Q: What is the target?

A: It is gluconokinase from the Fusarium solani species complex, possibly a single domain of it.

Q: Here is the target sequence: MTVQTIPNKTIFVVSGPAGSGKSTVATYVSQQSVIPYLEGDDFHPPANIAKMGNGIPLTDGDRWDWLVTLRNAATEQLKSSNAVIVTCSSLRRKYRDVFRVVPYHDPTVQLCFIYLKVGEEQLQARVRARGGHYMKETMVRSQLEDLEEPAGDEVDAITFDVQRDPATVCKDVLNRVRTILH

And this is the starting 70-residue minibinder: MKITITKVIRDDLGDDILPLETDDGKRFIASIMPDGSVIAILRYTGDEVVEINKTFKNLDEFKDYVRENY

Predicted structure:
């Protein structure tokens, strides 16, 4: 039997601004699909963690090493699993492009962005309901200023409106993940 | 009833996300904020998922709630 070069490994990137529910969605989907989950913020160097803790926006230079490290960790996870789910805000197209290097060089891997779309008012309401803090609200505003939502030509990105309740969003994302992996 | 926390995930708002599982297979996702209070977000068994949206003073109170109601 000739082995065809079709994707048999998948990286899911749950993307969106802070407070959009990335970690909740990734946790639920990871458990229900039995796939490994990497929390993207765990891969920041200490300098980035310090900046974010003080409400200082990250620059492109601050993000570059972090994104490469996270991408490589996701790829490494695929040595022992057919899929991995990663959380990463990836708010700008050039940040999403860091992950796209993987399927470009290895067509056995496909990439899917699960973009959690939320408006500013709803996002600030979510942050406030979870014991909002001025620095959390400022960070959210800064991230929305950076946000470049996936464009129509980003065919690897699927948008989910998270204005709905978390259970419905999680169910819809899980159903799409299962369809992709089927 | 035994309740297991399977991992702790620090989210990008600085809260800890806790997936919890009972020994009879019920699963929960809750968030612990820096002040120790807990927001229960989801309950699920298999593919059936339901929003809880309840707040508790601490993790022990959430665990008691789970034992008493599920």

Where does it sit?

A: Its strands lie against target helices carrying T27, Y28, Q32, R130 and A167, while a loop reaches target A18, G19 and K22. All structures and changes in binding described here are computed, not measured.

Q: Each step builds on the best design so far, the parent. What do the binder substitutions L13F and P19I do?

A: They score below the parent. In the loop, F13 reaches target M139 and V140 but loses a backbone hydrogen bond to K136. On strand 2, I19 adds target Q31. Elsewhere, binder R27 and L42 lose contacts, which may offset the gains.

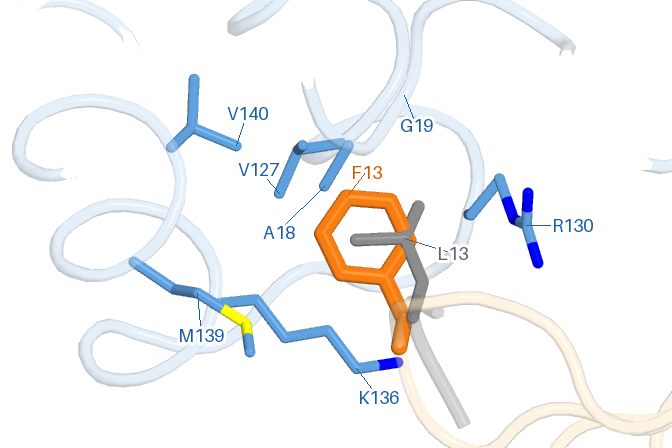
L13F, with the old side chain gray and the new one orange, among blue target residues including K136, M139 and V140. Here and below, any dashes link polar atoms that lie close in one sampled model; some don't hold up in repeat predictions, and the text doesn't count them.

Q: What about K7Y with E51I?

A: A far weaker binder is expected. Position 7, on strand 1, only grazes the target either way. On strand 6, I51 removes a like charge near target D165, but binder D15 loses its salt bridge to target K136, and binder L13 and I39 lose packing.

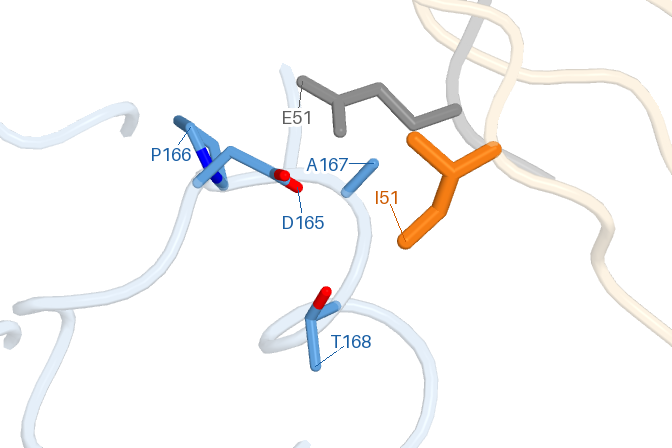
E51I beside target D165, P166 and A167.

Q: And D15F with I39S?

A: This scores below the parent. On strand 2, F15 trades the salt bridge to target K136 for contact with R130, while the small S39 on strand 4 lets go of that arginine. Either loss could matter.

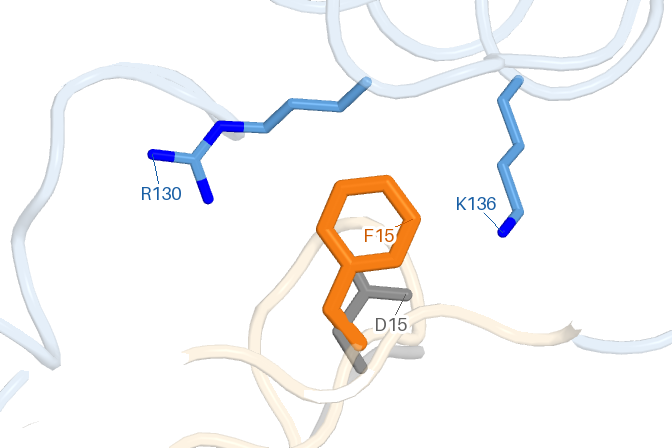
D15F with target R130 and K136.

Q: How do D12W, G46E and E51L fare?

A: They score far below the parent. Originally, binder D12 pairs with target K22, G46 makes a backbone hydrogen bond to target Q32, and E51 rests on target P166. The variant cannot be placed reliably, so its contacts are unknown.

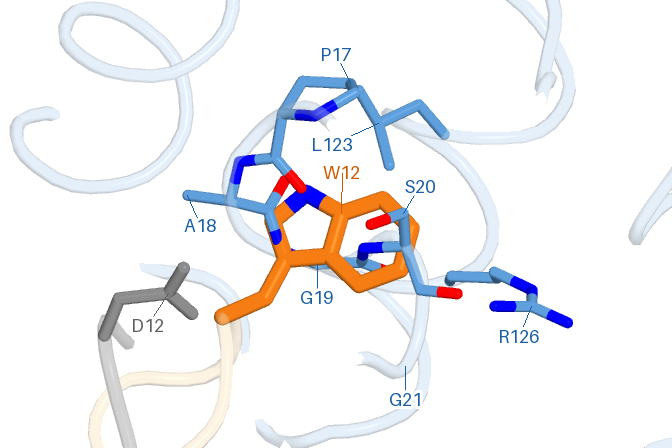
D12W laid onto the earlier design's pose, near target P17, A18 and G19.

Q: What happens with D15S, I17M and I39G?

A: The result is expected to be a much weaker binder. It gives up the side chains that meet target K136 and R130, and alters I17, which only skims the target. Lost support is a plausible cause, but its placement is uncertain.

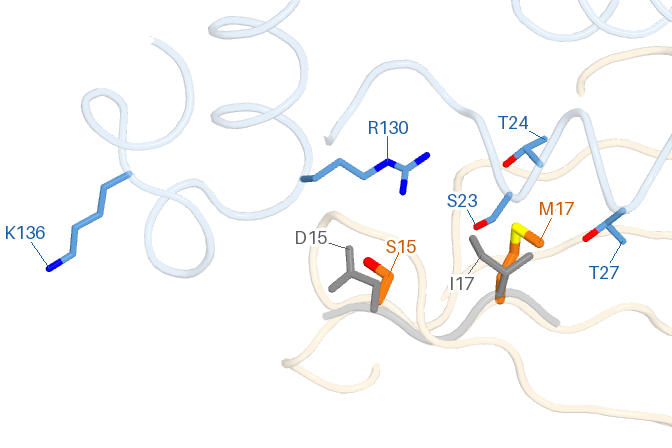
I17M and D15S with target S23, T27, R130 and K136.

Q: What about P19I with I32Q?

A: This pair scores above the parent and replaces it. I19 keeps proline's contact with target T27 and adds Q31, while binder V8, L13 and I17 gain packing. Binder position 32, on strand 3, has no lasting target contact before or after. P19I also appears in the losing first step, so it cannot take the credit alone.

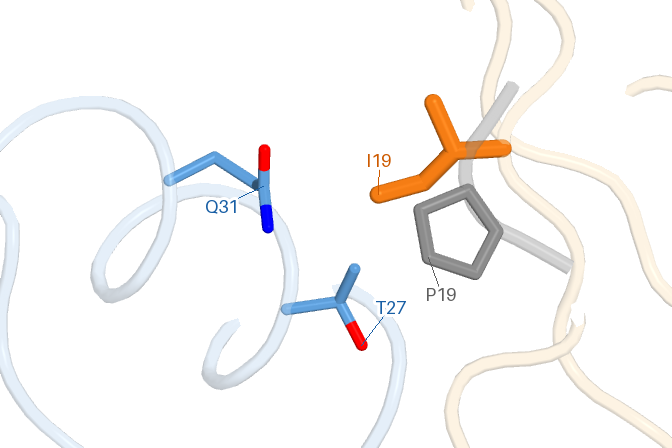
P19I beside target T27 and Q31.

Q: On that parent, what do G14K, D15S and Y44W do?

A: They score far below it. In the parent, G14 has no stable contact, D15 pairs with target R130, and Y44 on strand 5 lies against target Y28 and Q32. Losing the acid or glycine's flexibility might hurt, but no dependable arrangement emerges to explain the drop.

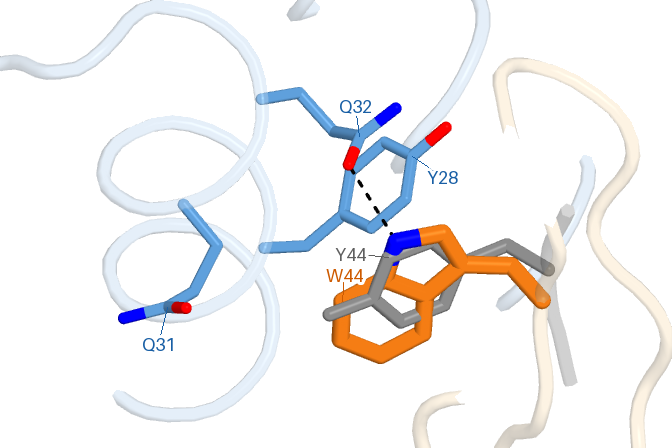
Y44W with target Y28, Q31 and Q32.

Q: And I9A with L13F?

A: This is expected to be a stronger binder, and becomes the parent. On strand 1, the smaller A9 still touches target Y37 and E39. F13 keeps target A18 and G19 and exchanges R130 for V127, K136, M139 and V140, a largely nonpolar patch that plausibly suits a ring. F13 and I19 lose together in the first step, so their surroundings seem to matter.

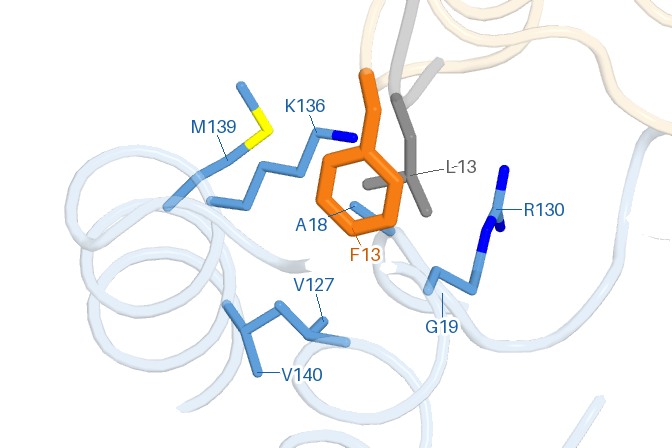
L13F among target A18, V127, M139 and V140.

Q: What comes of V8S, A9L and F13I?

A: The design scores far below the parent. S8 loses valine's contact with target T27, and L9 reaches nothing new. I13 touches target R130 but gives up G19, V127, K136 and V140, suggesting that it fills the patch less well.

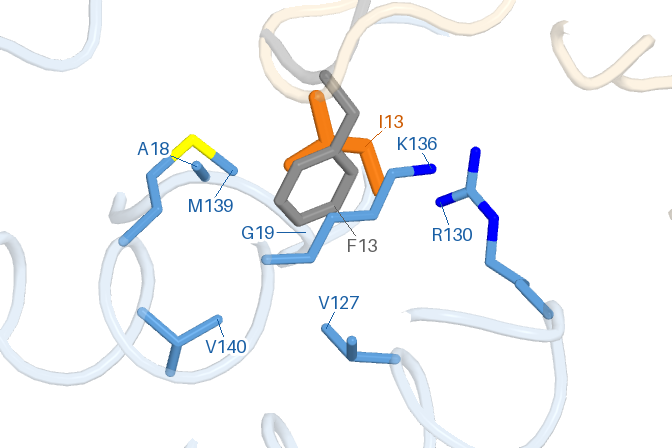
F13I among target A18, R130, M139 and V140.

Q: How about A40D, Y44M and E51D?

A: Together they score above the parent, and all are carried forward. Loop position 40, previously without steady contact, gains a salt bridge to target R130 as binder D11 loses its own. M44 keeps target Y28 but releases Q32, which binder R27 now hydrogen-bonds. The shorter D51 remains near the like-charged target D165, yet hydrogen-bonds to the backbone of A167. These polar links may help, though no substitution is isolated.

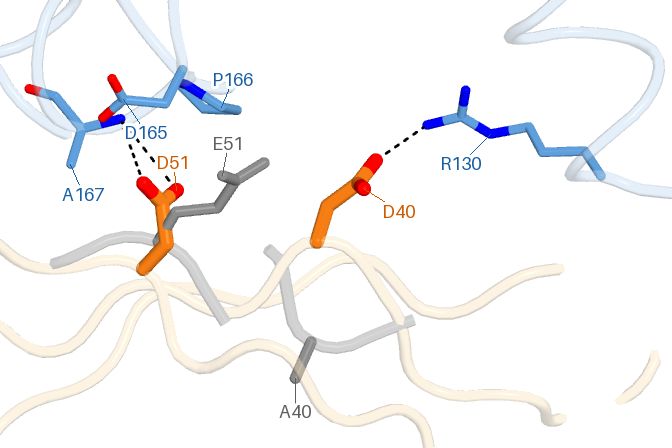
E51D and A40D with target R130, D165 and A167.

Q: What do R10L and I29L do?

A: They are expected to give a weaker binder. Position 10 stays at the fringe, and L29 on strand 3 adds target T24 to T27 and Y28. The cost may lie elsewhere: binder E48 loses its salt bridge to target K171, and binder L42 leaves target P166.

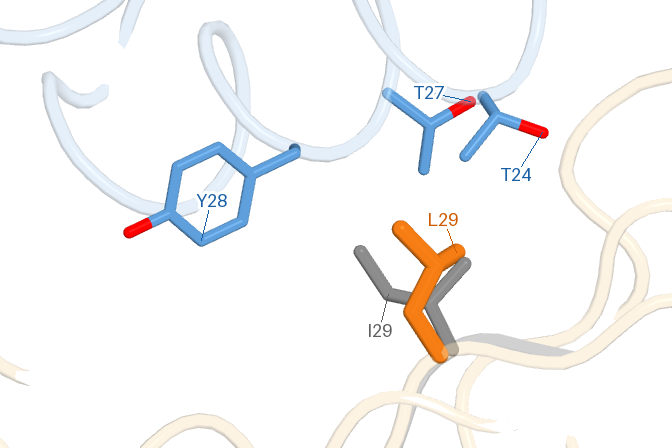
I29L beside target T24, T27 and Y28.

Q: And I19L with G46Q?

A: This scores about level with the parent, which stays. L19 loses target T27, and binder D47 loses its salt bridge to target R178. The backbone hydrogen bond to target Q32 passes from binder position 46 to T45, and binder M44 gains target Q31, perhaps balancing the losses.

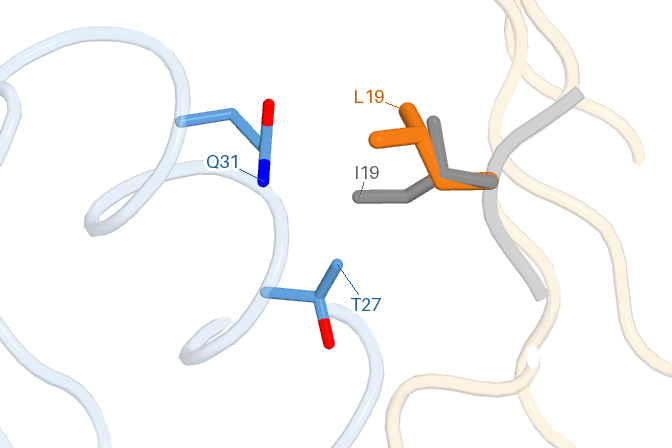
I19L beside target T27 and Q31.

Q: What about D11K, M44F and D51Y?

A: A far weaker binder is expected. K11 only brushes the target. F44 adds target Q31 and Q32, but Y51 loses the hydrogen bond to target A167. Binder D12 also parts from target A18 and K22, so lost polar links may outweigh the added packing.

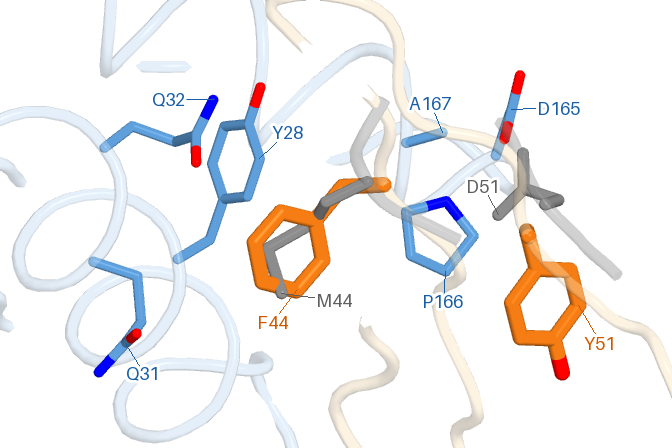
D51Y and M44F with target Y28, Q32, P166 and A167.

Q: How do D12N and F13Y fare?

A: They score far below the parent. Neutral N12 hydrogen-bonds to target K22 and D41, relieving like charges but sacrificing the salt bridge. Y13 loses target A18, K136, M139 and V140 while gaining M135, perhaps because its hydroxyl fits the patch poorly. Either could be responsible.

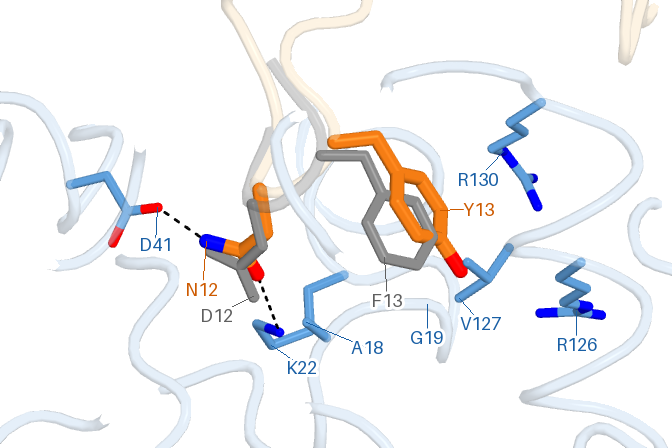
F13Y and D12N with target A18, K22, D41 and V127.

Q: And F13K with R27L?

A: This is expected to be a much weaker binder. K13 abandons most of the ring's contacts and puts a positive charge beside target R130. On strand 3, L27 cannot make arginine's hydrogen bonds to target Q31 and Q32.

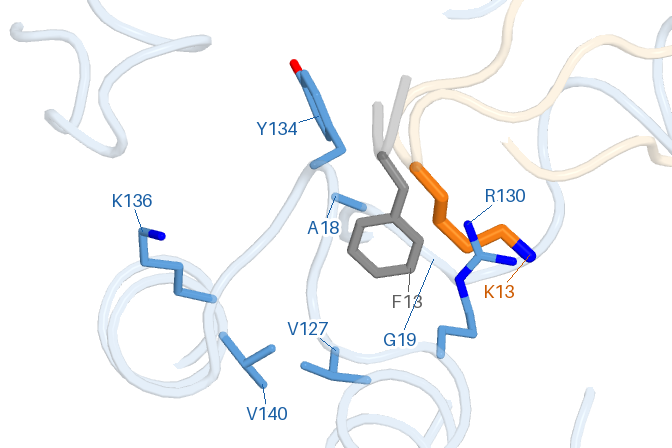
F13K among target G19, V127 and R130.

Q: Which design is best overall?

A: The one carrying I9A, L13F, P19I, I32Q, A40D, Y44M and E51D, which scores far above the start and has a confidently predicted interface. Its sequence is: MKITITKVARDDFGDDILILETDDGKRFIASQMPDGSVIDILRMTGDEVVDINKTFKNLDEFKDYVRENY

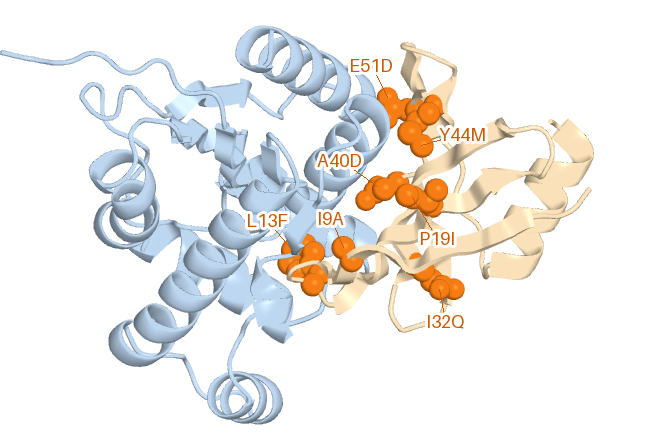
The final complex, with the target pale blue, the binder pale orange and side chains that differ from the start as orange spheres.

Q: What does this target want from a binder?

A: The predictions favor phenylalanine at binder position 13, against target V127, M139 and V140, next to an aspartate at 12 for target K22. They favor acids at binder 15 and 40 around target R130, with binder I39 alongside. Nonpolar binder I19, I29, M44 and V49 cover the helix bearing target T27 and Y28, while binder R27 and D51 supply hydrogen bonds, and alanine suffices at 9.

They disfavor designs that remove the binder's acids at 12 or 15, replace F13 with isoleucine, tyrosine or lysine, shrink I39, or put a bulky uncharged residue at 51. Because the substitutions come in groups, each preference is an inference.